# Side-chain swaps in a nanobody against a Lysobacter protein

The target was a DUF4019 domain-containing protein from Lysobacter.

Target sequence, possibly a single domain: MPGMNISHDAVPHVAALIRAAFRLLEEIDNGRMLDIWERASESARRMVPPQEVATAIVPFRESQGALVSRDWVGARRDPAEPQYLRLTFQSRFAGWVGEEMVTLEQEADGIWRLAGYGVLPADALDA

Starting nanobody, numbered sequentially along its chain: QVQLQESGGGLVQPGGSLRLSCAASGTNIEYNLMGWYRQAPGKERELVASIFSGGVTRYAESVEGRFTISRDNVKNTLYLQMNSLKPEDTAMYYCRDPVQLSWGQGTQVTVSS

Co-folded model of the target and the binder:
């Protein structure tokens, strides 16, 4: 796996979490950010409520145009905060190229929930 | 690689003011969720303020009306203006990019007469 910075024994079931992140990104592509953030982790929803996330993200994603390609390129986990997993994607849309990050949080019930979505445009990676 | 560098802490009398800065690289603070956290001795880190795209802000109840989070997108720098400081505001203050799972090193704020 190119660009990997995790060990096989550091994040059990990472393949299932990568698939879950792809499904979340598909929901974002289809303008359903409100629905997925309503089911985000409690900590994420306390930082920003679902309506505010949707108001920012839905128009942003629509303005980038159709998905051309999206590739998972890495996973990161901090041992000091093992309940979190950040998954990074190289994404190309008709009007945008860059990285997308999906952060998942395992809550006390054992379920991994969306905890963050962020972007870094390709031109910002040169800075 | 995300790097976050806090500055602006110090010793201040009750009722005083400080402005904290967090210089960011490897992340774009304009479109991402950013937060200030603090940790007092013997306590857990707590969210103090957050800012999201479009300038949407949230504050902990204990600081609302006294603290203001803001950003300068040209400098890629996050700020926390702290007014009417109280001894209970004494803590190490951190900026965080919760999507990148990144913390700064922190800057100490001490409110004492």
């Amino acid at each position: 796996m190119p660009g990997m910075n995790i060990s096989h024994d550091a994040v059990p079931h990472v393949a299932a979490l990568i698939r879950a992140a792809f499904r979340l990104l598909e929901e974002i592509d289809n303008g359903r950010m409100l629905d997925i953030w309503e089911r985000a982790s409690e900590s994420a929803r306390r930082m920003v409520p679902p309506q505010e996330v949707a108001t920012a993200i839905v128009p942003f994603r629509e303005s980038q145009g159709a998905l051309v390609s999206r590739d998972w390129v890495g996973a990161r986990r901090d041992p000091a905060e093992p309940q979190y997993l950040r998954l990074t994607f190289q994404s190309r849309f008709a009007g945008w190229v860059g990285e997308e990050m999906v952060t998942l949080e395992q809550e006390a019930d054992g379920i991994w929930r969306l905890a963050g979505y962020g972007v870094l445009p390709a031109d910002a990676l040169d800075a | 690689q995300v790097q976050l560098q806090e500055s602006g802490g110090g010793l201040v009398q009750p009722g005083g003011s400080l402005r904290l800065s967090c210089a960011a690289s490897g992340t774009n603070i304009e479109y991402n969720l950013m937060g200030w956290y603090r940790q007092a001795p013997g306590k857990e880190r707590e969210l103090v303020a957050s800012i999201f795209s479009g300038g949407v802000t949230r504050y902990a109840e204990s600081v609302e009306g006294r603290f203001t989070i803001s950003r300068d997108n040209v400098k890629n720098t996050l700020y926390l203006q702290m007014n009417s400081l109280k001894p209970e505001d004494t803590a190490m203050y951190y900026c965080r990019d919760p999507v990148q799972l990144s913390w700064g090193q922190g800057t100490q704020v001490t409110v004492s007469s």

Every structure and binding change here came from a computer's predictions, not from experiment.

## 1. Position 99

We began in the binder's CDR3, with glutamate in place of Val99, which lay against target Gly116 and Tyr117 and made a backbone hydrogen bond to Thr103. The swap was predicted to destabilize the complex severely. No reliable pose emerged, perhaps because burying a charge against those strands was costly.

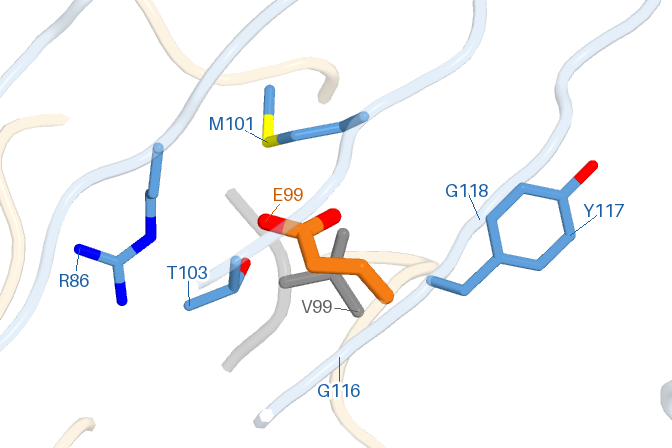
Glutamate in place of Val99 near Thr103, Gly116 and Tyr117, with the old side chain gray, the new one orange and target residues blue. Dashes in these pictures mark polar contacts in a single prediction; some don't hold up in repeat predictions, and the text doesn't count them.

## 2. Positions 35 and 58

Next came lysine in place of Gly35, which grazed target Met47, and leucine in place of Arg58, which hydrogen-bonded to the target's Arg46 backbone and touched Pro49. The prediction was strong destabilization, with the docking left uncertain. Crowding or the lost hydrogen bond could have been responsible.

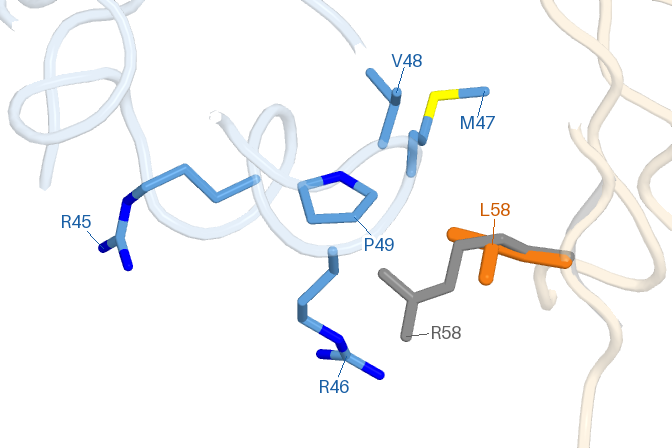
Leucine in place of Arg58, overlaid on the earlier pose, near target Arg46 and Pro49.

## 3. Position 56

In CDR2, Val56 rested against target Glu52, and this variant put lysine in its place. You might expect a salt bridge, but the complex was predicted to be far less stable and could not be placed confidently. A nonpolar surface may have mattered more here than an opposite charge.

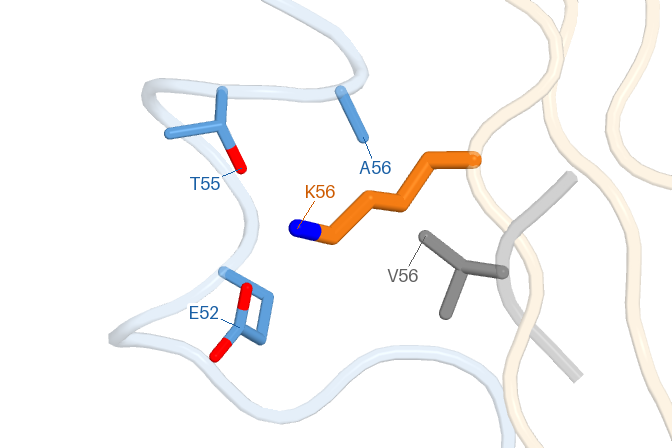
Lysine in place of Val56, beside target Glu52.

## 4. Positions 52 and 56

Here we had isoleucine in place of Phe52, whose ring met target Val48, Val53, Ala56 and Ile57, and leucine in place of Val56, beside target Glu52. Together they were predicted to destabilize the complex.

Both new side chains settled against target Ala56 alone. Binder Arg58 traded its backbone hydrogen bond for a salt bridge to Glu52, while CDR1 picked up target Pro121 and Ala124. Those gains apparently failed to replace the lost hydrophobic contacts.

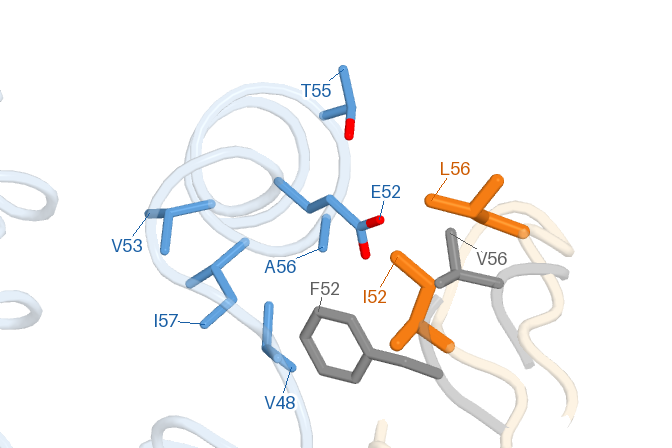
Isoleucine in place of Phe52 and leucine in place of Val56, near target Val48, Glu52 and Ala56.

## 5. Positions 32 and 33

Moving to CDR1, isoleucine went in place of Asn32, which hydrogen-bonded to the target's Val119 backbone, and asparagine in place of Leu33, which touched target Met47 and Val48. A large destabilization was predicted, without a dependable pose. Isoleucine cannot make that side-chain bond, and asparagine suits greasy neighbors poorly, so either could have hurt.

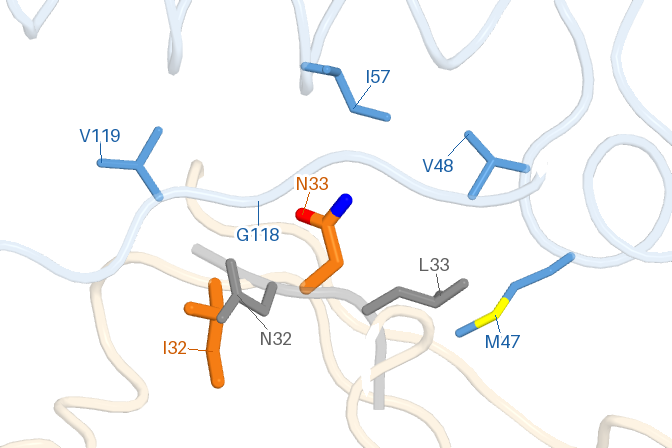
Isoleucine in place of Asn32 and asparagine in place of Leu33, near target Met47, Val48 and Val119.

## 6. Position 53

Binder Ser53 only brushed target Ala56. Aspartate in its place was predicted to destabilize the complex greatly, leaving the arrangement unresolved. That nonpolar stretch of helix probably gave a charge little compensation for shedding water.

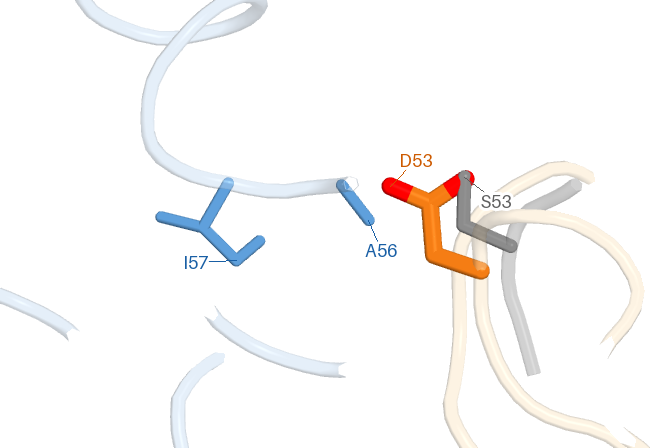
Aspartate in place of Ser53, overlaid on the earlier pose, near target Ala56 and Ile57.

## 7. Positions 56 and 98

This variant had arginine in place of both Val56, next to target Glu52, and Pro98, against target Met47. Predicted stability fell steeply, and no trustworthy pose remained. Each swap replaced a nonpolar contact with a long, charged chain, and we could not separate their effects.

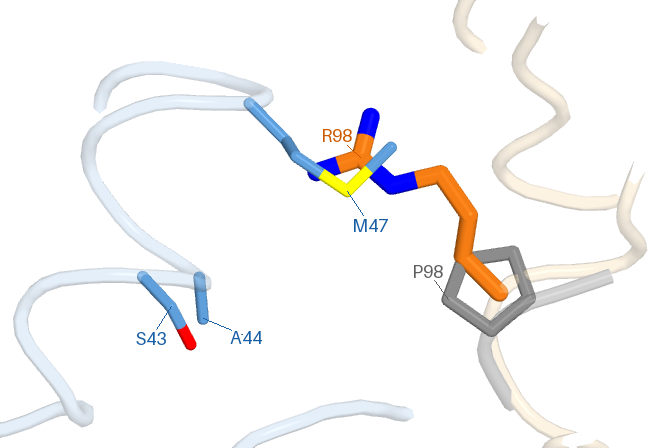
Arginine in place of Pro98, overlaid on the earlier pose, near target Met47.

## 8. Position 33

Now consider glycine in place of Leu33, the binder's contact with target Met47 and Val48. This was predicted to destabilize the complex sharply. The pose was uncertain, but removing the side chain plausibly left a cavity and loosened the loop.

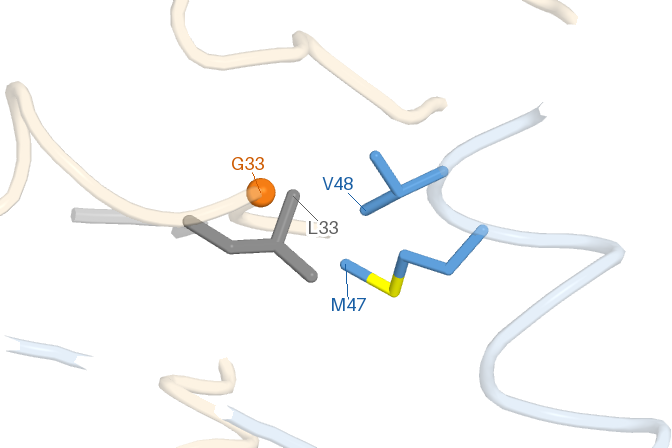
Glycine in place of Leu33, beside target Met47 and Val48.

## 9. Positions 56 and 96

Glutamine went in place of Val56, by target Glu52, and lysine in place of Arg96, which formed a salt bridge with target Glu81. The pair was predicted to destabilize the complex, and its docking was doubtful. Lysine preserved the charge, but perhaps not the geometry, and polar glutamine may also have contributed.

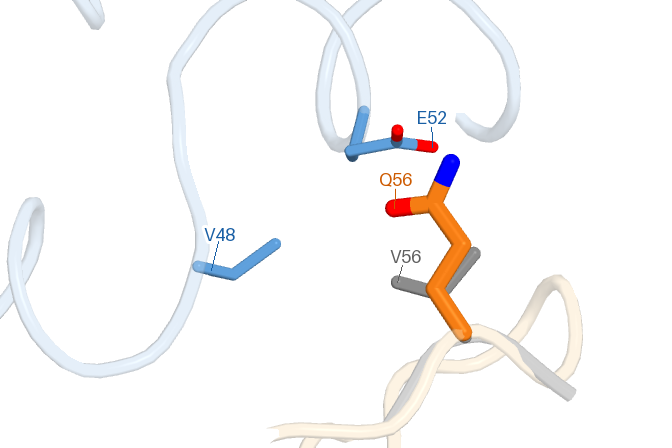
Glutamine in place of Val56, overlaid on the earlier pose, near target Val48 and Glu52.

## 10. Position 52

We returned to the ring spanning target Val48, Val53, Ala56 and Ile57, with valine in place of Phe52. Destabilization was the prediction, with no convincing pose. Valine was hydrophobic too, but probably too short to cover that patch.

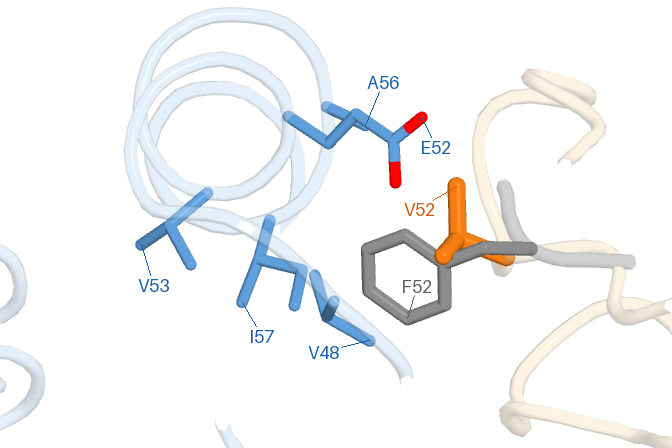
Valine in place of Phe52, facing target Val48, Val53, Ala56 and Ile57.

## 11. Position 28

Binder Asn28 skimmed target Leu120 and Pro121. With aspartate in its place, predicted stability was essentially unchanged. The contact stayed faint, suggesting room for a charge at this edge, although binder Arg58 lost its hydrogen bond to the Arg46 backbone. The starting design remained the current lead.

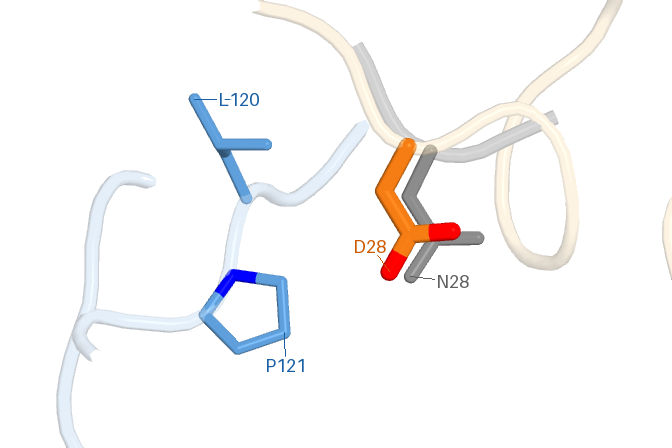
Aspartate in place of Asn28, near target Leu120 and Pro121.

## 12. Position 98

Then came phenylalanine in place of Pro98, against target Met47. This swap was predicted to stabilize the complex, and the variant became the current lead. The ring kept the same partner, while binder Val99 lost touch with target Gly116. The contacts alone did not explain the gain, though aromatic rings often pair well with methionine.

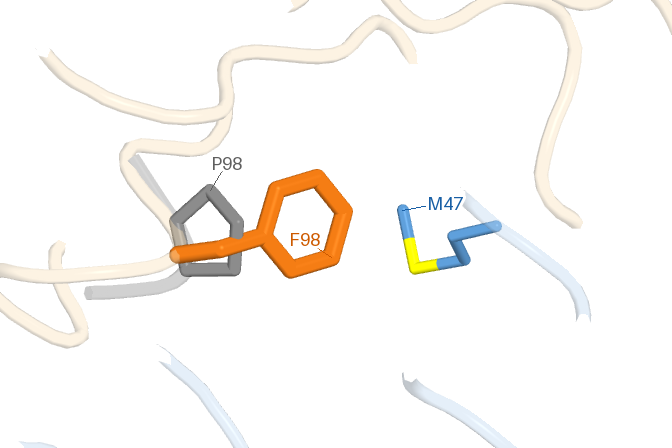
Phenylalanine in place of Pro98, beside target Met47.

## 13. Positions 28 and 52

On that background, glutamine went in place of Asn28, lightly touching target Val119 through Pro121, and leucine in place of Phe52, on its hydrophobic patch. The variant was predicted to destabilize the complex heavily and had no secure pose. Given the earlier valine result, losing the ring was the likelier cause.

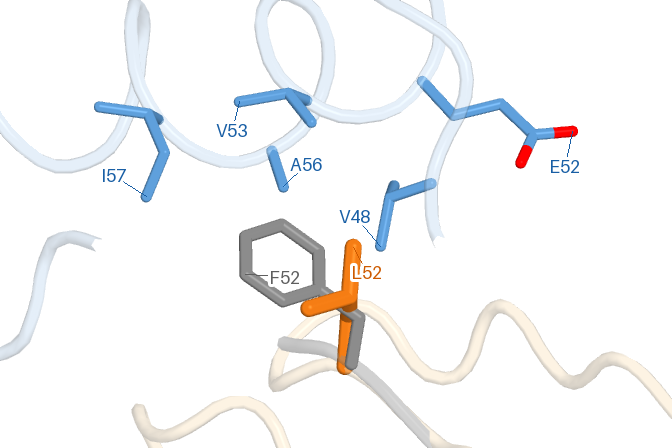
Leucine in place of Phe52, overlaid on the earlier pose, near target Val48, Val53 and Ile57.

## 14. Positions 58 and 96

Next were asparagine in place of Arg58, now lying against target Met47, and lysine in place of Arg96, the partner of target Glu81. A major destabilization was predicted, and the binder's position became unclear. Either site may have needed arginine's reach.

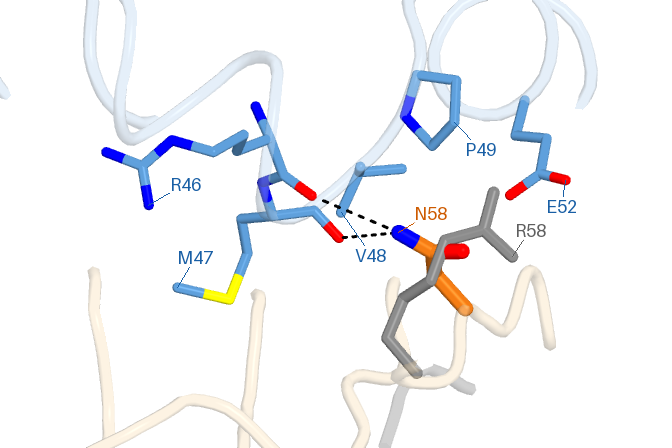
Asparagine in place of Arg58, near target Arg46 and Met47.

## 15. Positions 31 and 57

This variant put phenylalanine in place of Tyr31, which touched target Phe60 and Val119, and isoleucine in place of Thr57, which had no consistent target contact. The pair was predicted to stabilize the complex greatly, and both swaps entered the current lead.

Binder Phe31 kept those partners and added target Ile57, Tyr117 and Gly118, while the binder's own Ile57 still made no lasting contact. Dropping the hydroxyl may have let the ring settle deeper, but neither swap was tested alone.

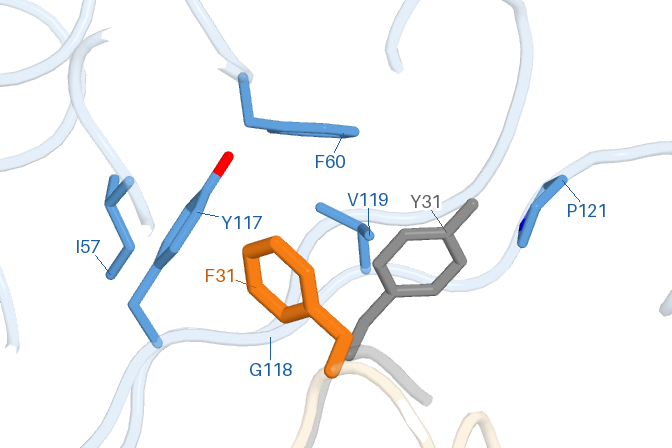
Phenylalanine in place of Tyr31, among target Ile57, Phe60, Tyr117 and Val119.

## 16. Positions 53 and 56

Back in CDR2, we had phenylalanine in place of Ser53, at the fringe of target Ala56, and leucine in place of Val56, by target Glu52. The prediction was a more stable complex, so both were carried forward.

Phe53 covered target Ala56 and Phe60, and Leu56 reached Val48 as well as Glu52. Binder Phe52 also met target Ile57, and Asn28 bonded to the Val119 backbone. Broader hydrophobic coverage seemingly outweighed what the binder lost: Arg58's packing against target Arg46 and Met47, and Gln100's backbone bond to Arg86.

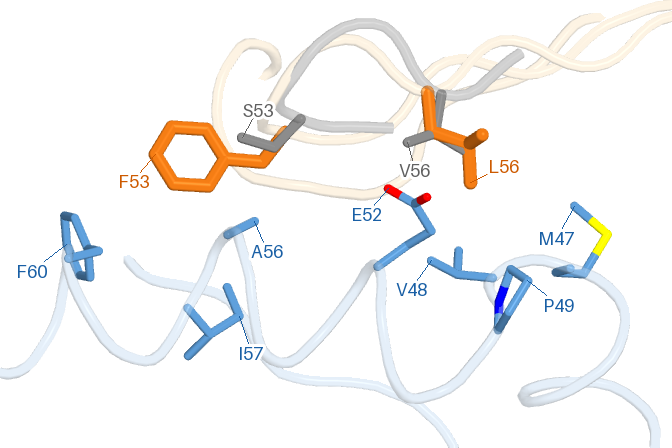
Phenylalanine in place of Ser53 and leucine in place of Val56, near target Val48, Glu52, Ala56 and Phe60.

## 17. Positions 56 and 100

Glutamine went in place of Leu56, against target Val48 and Glu52, and histidine in place of Gln100, which hydrogen-bonded to target Arg86. These swaps were predicted to destabilize the complex drastically, leaving no credible pose. Polarity at 56 or a disrupted bond at 100 could have explained it.

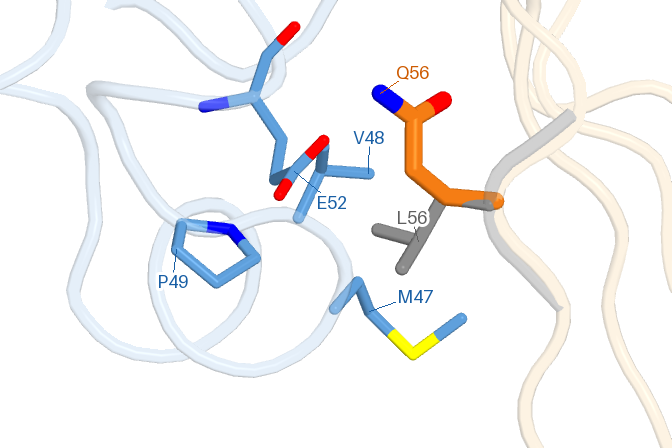
Glutamine in place of Leu56, overlaid on the earlier pose, near target Val48 and Glu52.

## 18. Position 33

What about tyrosine in place of Leu33, against target Met47 and Val48? Strong destabilization was predicted. Tyrosine kept both contacts, but binder Phe31 left target Ile57 and Tyr117 and picked up Pro121, and Asn28 lost its bond to Val119. The extra bulk probably displaced CDR1, suggesting that this site needed a close fit in size.

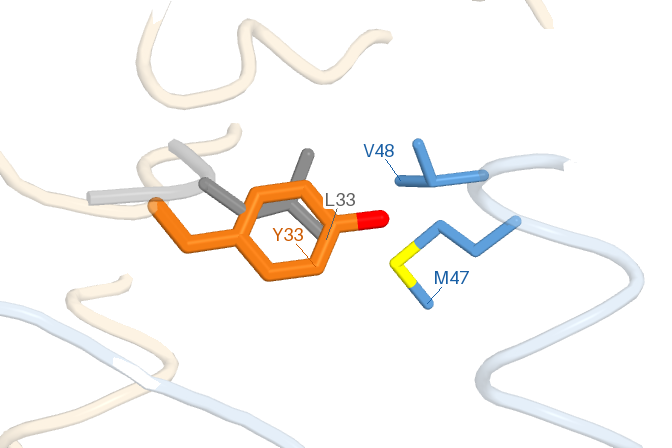
Tyrosine in place of Leu33, beside target Met47 and Val48.

## 19. Position 56

Here phenylalanine went in place of Leu56, which touched target Val48 and Glu52. The swap was predicted to stabilize the complex and joined the current lead. The ring kept both neighbors and added target Pro49, probably burying more nonpolar surface.

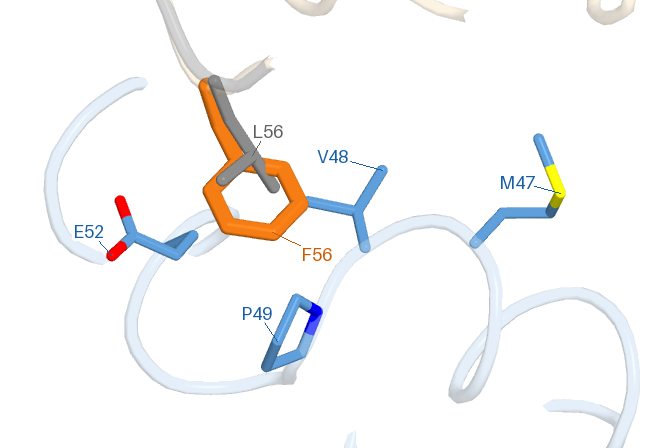
Phenylalanine in place of Leu56, near target Val48, Pro49 and Glu52.

## What the predictions favored

That last variant was the best overall, with a confidently modeled interface and far greater predicted stability than the start. It carried new phenylalanines at 31, 53, 56 and 98, plus isoleucine at 57.

Final sequence: QVQLQESGGGLVQPGGSLRLSCAASGTNIEFNLMGWYRQAPGKERELVASIFFGGFIRYAESVEGRFTISRDNVKNTLYLQMNSLKPEDTAMYYCRDFVQLSWGQGTQVTVSS

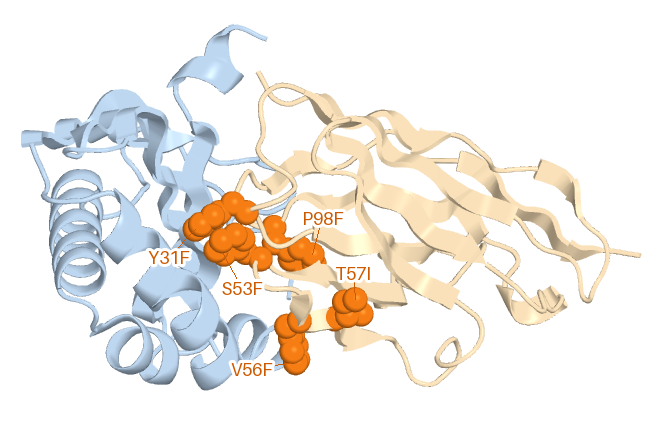
The final complex, with the target pale blue, the binder pale orange and the changed side chains as orange spheres.

So what did this target want? The predictions favored aromatic coverage of its hydrophobic surface: binder Phe52, Phe53 and Phe56 across the region from target Val48 to Phe60, Phe31 between that helix and the strand around Tyr117, and Phe98 on Met47. Beside Met47 and Val48, position 33 did best with medium-sized, nonpolar leucine.

They also favored keeping binder Val99 against the target's strands, where Leu101 lay too. The polar links worth preserving were binder Arg58 to the target's Arg46 and Met47 backbone, Arg96 and Trp103 to Glu81, and Gln100 to Arg86, though none was tested in isolation. What the predictions discouraged was charge at binder positions 53, 56 or 99, a smaller side chain at 52, and either emptying or overfilling the space at 33.